Biochemist: Which surface of the target, a DUF4258 domain-containing protein, does this nanobody cover? I number each chain sequentially, without an antibody numbering scheme.

Target: MIYFQVKTPLGFFVSTTRAYWNRIITLKHPSMRGSEDNVQKTLSYPDEIRRSRQDKNVLLFYKRYGSIFICVVIRWHNNRGFIITTYKTTKIKEGESIWQK

Starting nanobody: QVQLVESGGGLVQAGGSLRLSCAASESLSKQLTYGWFRQAPGPEREFVATINLVFDKTYYRNSVKGRFTISRDNAKNTVYLQMNNMKPEDTAVYYCAATRTLTRDKAEEFAYWGQGTQVTVSS

Structural biologist: It covers several strands and the adjoining loops. The nanobody's CDR2 lies against the target's Arg51, Leu59, Trp76 and Ile98, while CDR3 reaches the target's Leu10 and Phe12. All structures and binding effects here are computed, not measured, and may be mistaken.

Biochemist: What do the nanobody mutations F55M and R100S together do to binding?

Structural biologist: They are predicted to weaken it, so the starting design remains our baseline. The binder's Phe55 rests against the target's Lys56, Asn57, Leu59 and Trp76, and its Arg100 hydrogen-bonds to the backbone of target Gln100. The variant cannot be placed reliably, and losing either the ring or the long polar side chain could be responsible.

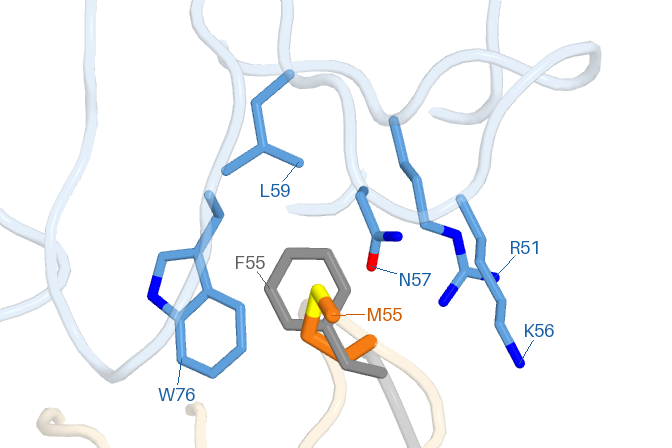
F55M is shown with the old side chain in gray, the new one in orange, and target Arg51, Lys56, Asn57, Leu59 and Trp76 in blue. Only one of the repeated predictions is pictured each time, with dashes for its possible hydrogen bonds; the description keeps to bonds found in a majority of the models.

Biochemist: What is the expected effect of K57R?

Structural biologist: Essentially none is expected, and the baseline keeps Lys57. Lysine and arginine both lie against target Trp76, so one long, positively charged side chain seems to serve as well as the other.

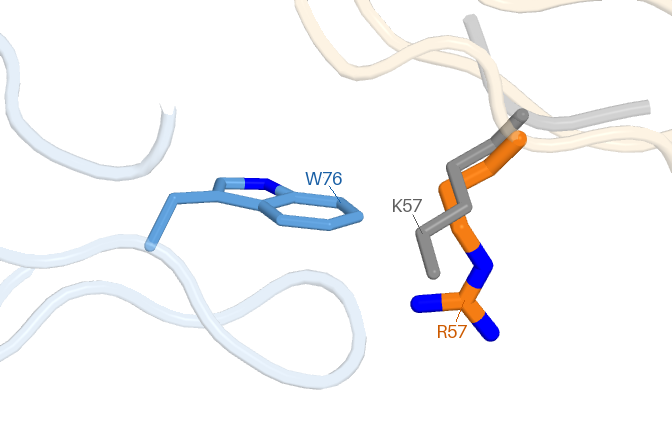
K57R is shown beside target Trp76.

Biochemist: Is the L32F design likely to keep, gain or lose binding?

Structural biologist: It is likely to keep about the same binding, so Leu32 stays. In CDR1, this leucine only grazes target Leu10 and Ile98. Phenylalanine makes fuller contact with Leu10 and reaches target Trp99, but that brings no predicted advantage here.

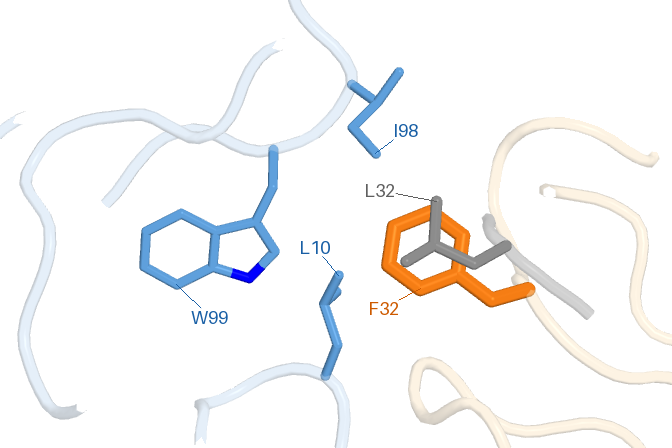
L32F is shown with target Leu10, Ile98 and Trp99.

Biochemist: If F55S were built, would it beat the baseline?

Structural biologist: Probably not; it is predicted to fall far short and is dropped. No dependable bound arrangement emerges. A small, polar serine presumably cannot replace the broad nonpolar face that the binder's Phe55 presents to target Leu59 and Trp76.

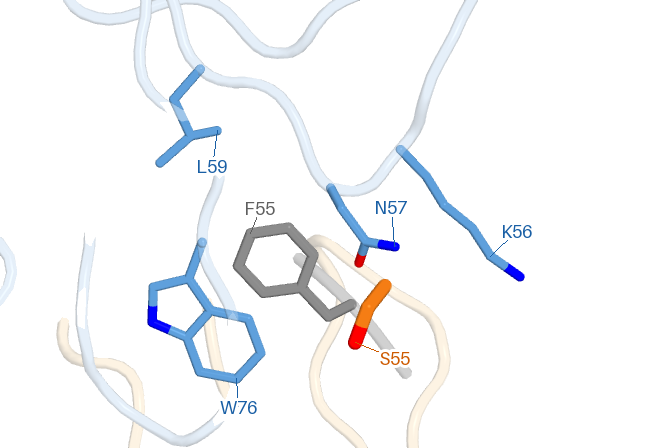
F55S is shown among target Lys56, Asn57, Leu59 and Trp76.

Biochemist: What would you expect from F55D with L102E?

Structural biologist: Expect much weaker binding, so neither is kept. In CDR3, Leu102 sits against target Leu10 and Phe12 and shares a backbone hydrogen bond with Leu10. The variant's position is uncertain, but it puts negative charges at two largely hydrophobic contacts, where shedding their water would probably be costly.

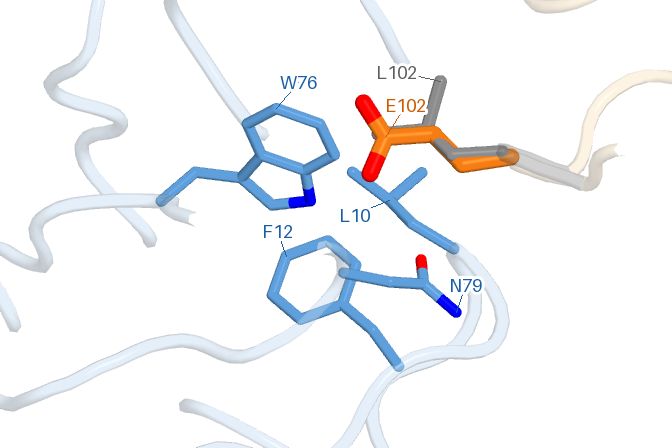
L102E is laid onto the earlier design's pose, near target Leu10, Phe12, Trp76 and Asn79.

Biochemist: Does T101G with T103I make the nanobody bind better?

Structural biologist: Yes, predicted binding goes up, and this becomes the baseline. In CDR3, Thr101 leans on target Leu10, which glycine only brushes. Binder Thr103 has no steady partner, whereas isoleucine lightly touches target Leu10 and Gly11. The binder's Val54 also settles against target Arg51. Added flexibility and nonpolar surface may help the loop fit, but neither mutation can be credited alone.

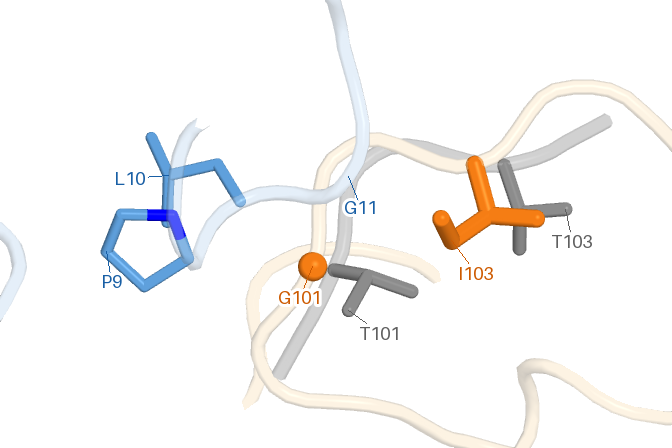
T101G and T103I are shown beside target Pro9, Leu10 and Gly11.

Biochemist: What does L32M combined with N52K do to binding?

Structural biologist: It weakens predicted binding sharply, so the baseline stands. Both original residues make only glancing contact, Leu32 with target Leu10 and Ile98, and CDR2's Asn52 with target Trp76. The variant has no trustworthy placement, and those light contacts do not explain so large a loss.

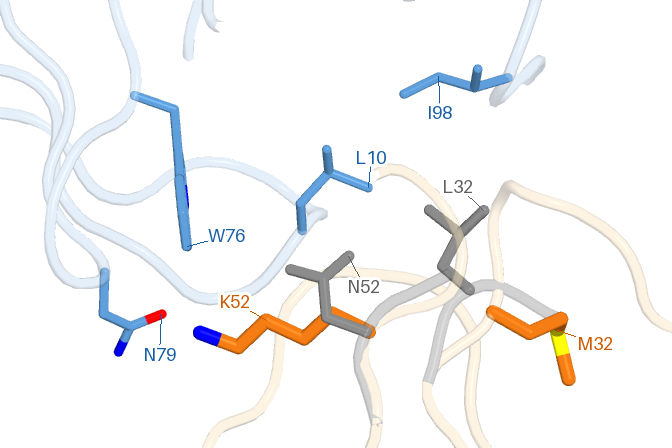
L32M and N52K are overlaid on the earlier design's pose, with target Leu10, Trp76, Asn79 and Ile98.

Biochemist: What effect is expected from N52K with L102D?

Structural biologist: They are expected to diminish binding greatly and are set aside. The new contacts cannot be resolved. Aspartate probably suits target Leu10 and Phe12 much less than leucine does, but the longer, charged lysine near target Trp76 could also contribute.

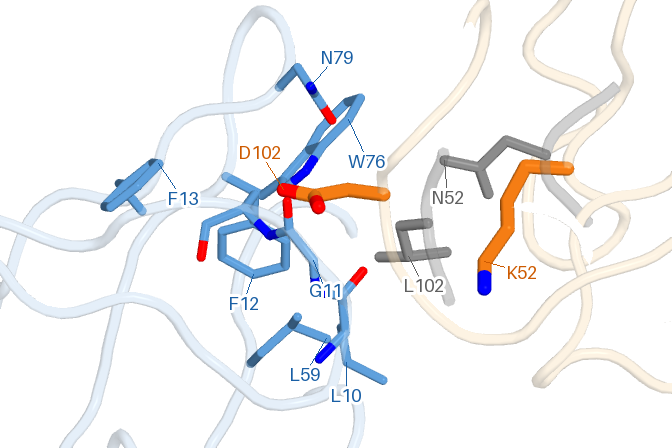
L102D and N52K are laid onto the earlier design's pose, with target residues including Leu10, Phe12, Leu59 and Trp76.

Biochemist: Would a design with F55Q and I103M keep, gain or lose binding?

Structural biologist: It is likely to lose binding, so neither carries forward. The binder's Gln55 hydrogen-bonds to target Asn57 and still meets Trp76, but lacks the ring's contacts with Lys56 and Leu59. Its Met103 and Leu32 press more closely on target Gly11 and Leu10, respectively, while its Val54 loses contact with target Ile98. The gains apparently fail to repay the lost CDR2 packing.

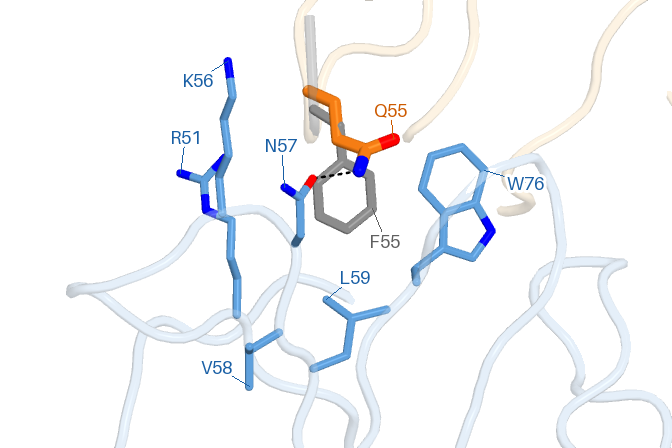
F55Q is shown with target Arg51, Lys56, Asn57, Val58, Leu59 and Trp76.

Biochemist: Assuming R104I were made, would it outdo the baseline?

Structural biologist: Most likely, yes, and on that prediction it becomes the baseline. CDR3's Arg104 hardly reaches target Asn79, whereas isoleucine sits against it. Elsewhere, binder Leu32 gains packing with target Leu10, binder Leu102 with target Trp76, and binder Phe55 trades target Lys56 for Arg51. A compact, uncharged side chain may let the whole interface seat more snugly.

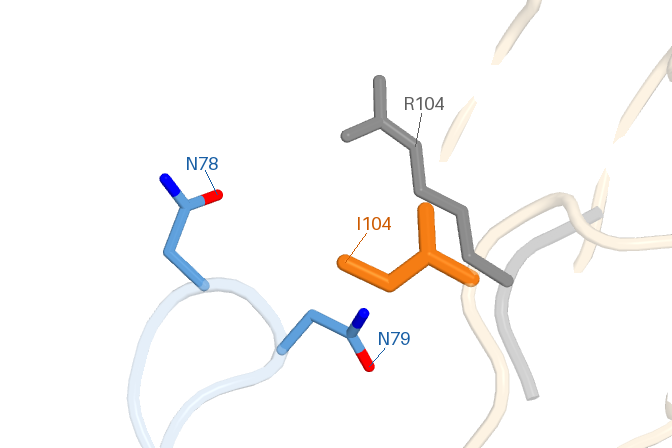
R104I is shown next to target Asn78 and Asn79.

Biochemist: What would you expect if N52M and V54W were applied together?

Structural biologist: Expect far weaker binding; the baseline is unchanged. The binder's Val54 fits against target Arg51 and Ile98, with a backbone hydrogen bond to Arg51, while its Asn52 skims target Trp76. No clear complex emerges for the variant. Tryptophan may be too bulky for the valine's space, though the methionine could also be at fault.

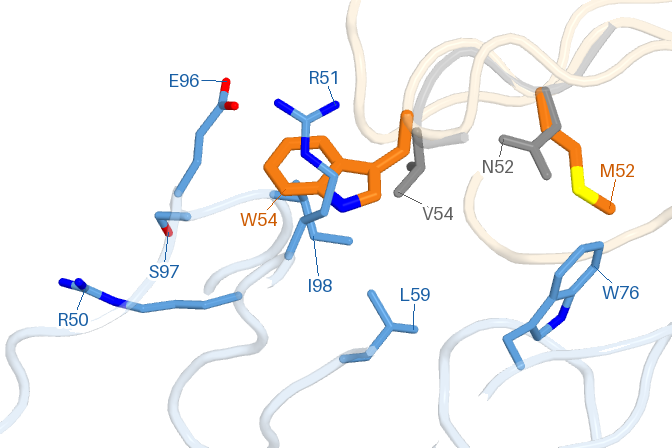
V54W and N52M are superimposed on the earlier design's pose, with target residues including Arg51, Leu59, Trp76 and Ile98.

Biochemist: Does L102M make it bind better?

Structural biologist: Yes, modelled binding improves, and Met102 joins the baseline. Like leucine, it touches target Leu10, Phe12 and Trp76 and keeps the backbone hydrogen bond with Leu10. The unchanged contacts do not explain the gain, although a flexible, unbranched side chain might fit those aromatic rings better.

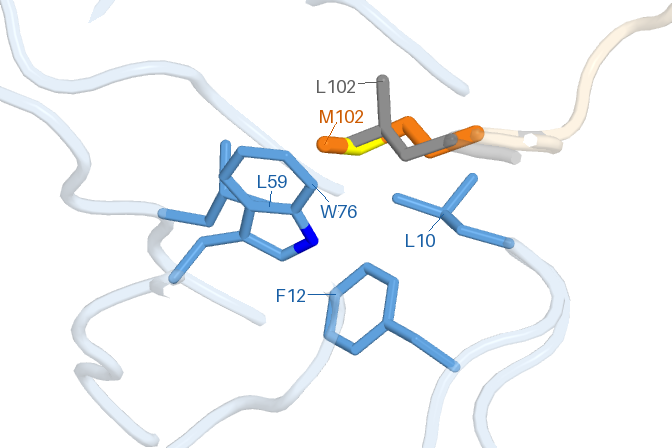
L102M is shown among target Leu10, Phe12, Leu59 and Trp76.

Biochemist: What do V54S and K57F do to binding?

Structural biologist: They are predicted to weaken it severely, and both are discarded. Valine offers nonpolar surface to target Ile98, and lysine lies along target Trp76; where their replacements sit is unclear. Serine probably gives up useful packing, but its effect cannot be separated from that of the new ring.

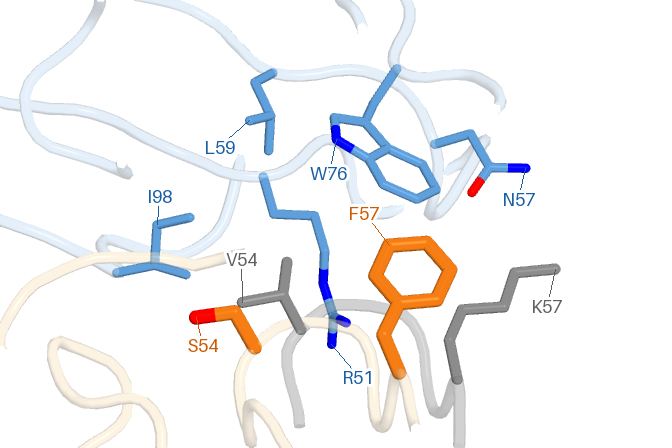
V54S and K57F are shown with target Arg51, Asn57, Leu59, Trp76 and Ile98.

Biochemist: What is the expected effect of L32F on the present baseline?

Structural biologist: It is expected to diminish binding greatly, so Leu32 stays. The leucine now nestles against target Leu10 and Ile98, and with phenylalanine the nanobody finds no convincing position. Since the same mutation is neutral in the starting design, the intervening CDR3 changes may have made a ring harder to accommodate.

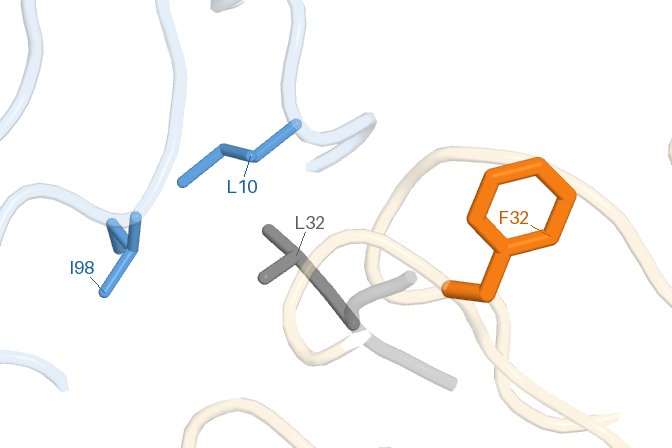
L32F is shown beside target Leu10 and Ile98.

Biochemist: Should N52Y keep, gain or lose binding?

Structural biologist: It is likely to lose a great deal and is not adopted. Binder Asn52 makes only faint contact with target Trp76, yet replacing it alone leaves the complex ill defined. Perhaps there is too little room for tyrosine, or asparagine helps hold CDR2 in shape.

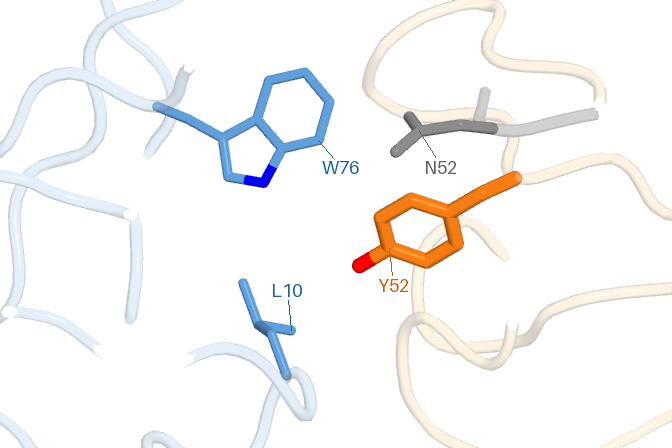
N52Y is shown near target Leu10 and Trp76.

Biochemist: Would a design carrying L32F and G101T beat the baseline?

Structural biologist: Most likely, yes; predicted binding improves, and both are kept. Binder Phe32 retains the leucine's contacts with target Leu10 and Ile98 and adds Trp99. The restored Thr101 rests on target Leu10 and Gly11, where glycine merely brushes Leu10. Binder Asn52 and Tyr59 now lie against target Trp76, and binder Phe55 reaches target Val58, though binder Ile104 loses its packing with target Asn79.

Since L32F alone fares badly on the same baseline, the threonine appears to change how the ring is accommodated, perhaps through their shared neighbour, target Leu10. What G101T would do alone is unknown.

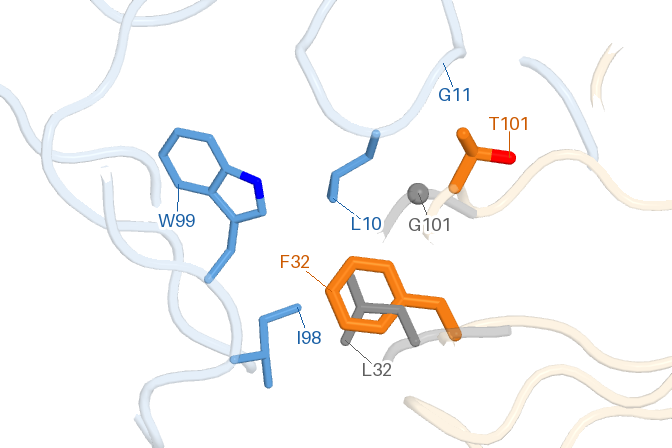
L32F and G101T are shown with target Leu10, Gly11, Ile98 and Trp99.

Biochemist: What would you expect from N52K with R100L?

Structural biologist: Expect much weaker binding, so the baseline holds. Its Asn52 lies against target Trp76, and its Arg100 now hydrogen-bonds to the backbone of target Ile98. The variant cannot be positioned with any certainty. A leucine side chain cannot make that bond, and lysine may crowd the tryptophan; either could matter.

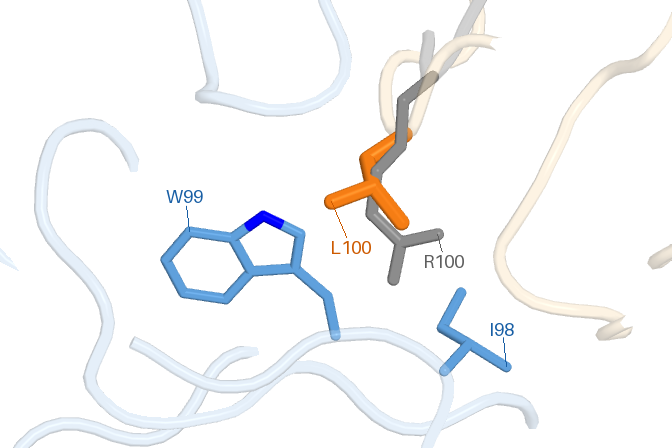
R100L is shown beside target Ile98 and Trp99.

Biochemist: Does V54E improve binding?

Structural biologist: No, it is predicted to bind far worse, and Val54 stays. Glutamate might seem a natural partner for target Arg51, but no credible bound arrangement appears. Valine's compact, nonpolar fit against target Arg51 and Ile98 is probably worth more than a possible salt bridge.

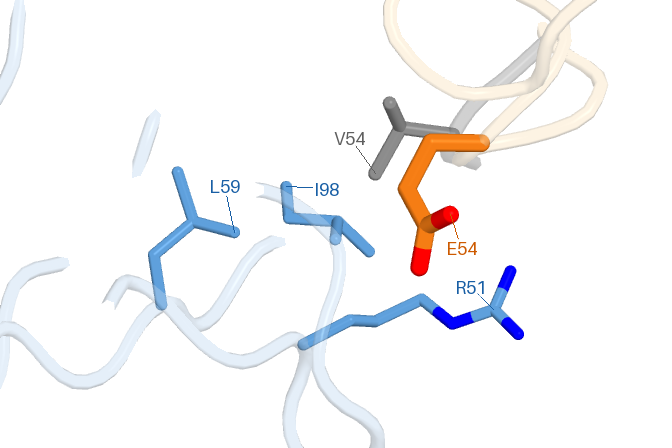
V54E is laid onto the earlier design's pose, beside target Arg51, Leu59 and Ile98.

Biochemist: Which design comes out best overall?

Structural biologist: The one carrying L32F, L102M, T103I and R104I, with position 101 back at its original threonine. It is predicted to bind far better than the start, and its interface is modelled with confidence.

Final nanobody: QVQLVESGGGLVQAGGSLRLSCAASESLSKQFTYGWFRQAPGPEREFVATINLVFDKTYYRNSVKGRFTISRDNAKNTVYLQMNNMKPEDTAVYYCAATRTMIIDKAEEFAYWGQGTQVTVSS

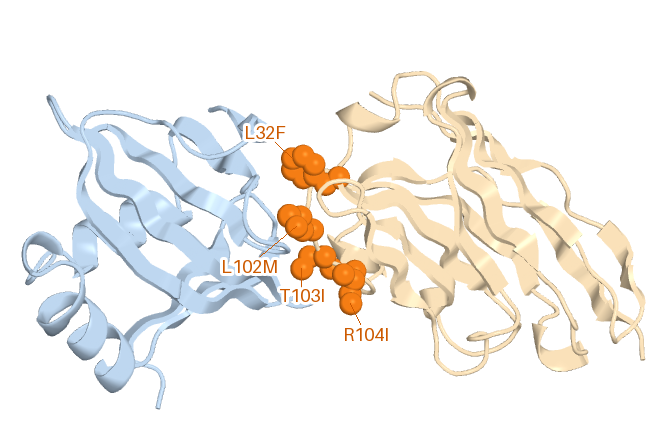
The whole final complex is shown with the target in pale blue, the binder in pale orange, and the side chains that differ from the start as orange spheres.

Biochemist: So what does this target want from a binder?

Structural biologist: The predictions favor well-fitted nonpolar side chains supported by backbone hydrogen bonds. In CDR2, that means a compact Val54 against target Arg51 and Ile98, an aromatic Phe55 over target Leu59 and Trp76, and a small Asn52 beside that tryptophan, which binder Tyr59 also touches.

In CDR3, they favor a flexible, hydrophobic Met102 among target Leu10, Phe12, Leu59 and Trp76. Isoleucines extend the contact, with Ile103 against target Gly11, Phe12 and Asn79, and Ile104 against target Trp76 and Asn78. Hydrogen bonds link binder Arg100 to target Ile98, and binder Ile104 and Asp105 to target Asn79. In CDR1, Phe32 covers target Leu10, Ile98 and Trp99, but is favored only alongside binder Thr101.

On the binder, the predictions argue against removing the ring at 55, putting an acid at 54, enlarging 52, or pairing Phe32 with Gly101. Acids at 102, other replacements of Val54 and the loss of Arg100 also look unfavorable, though that evidence comes only from paired mutations.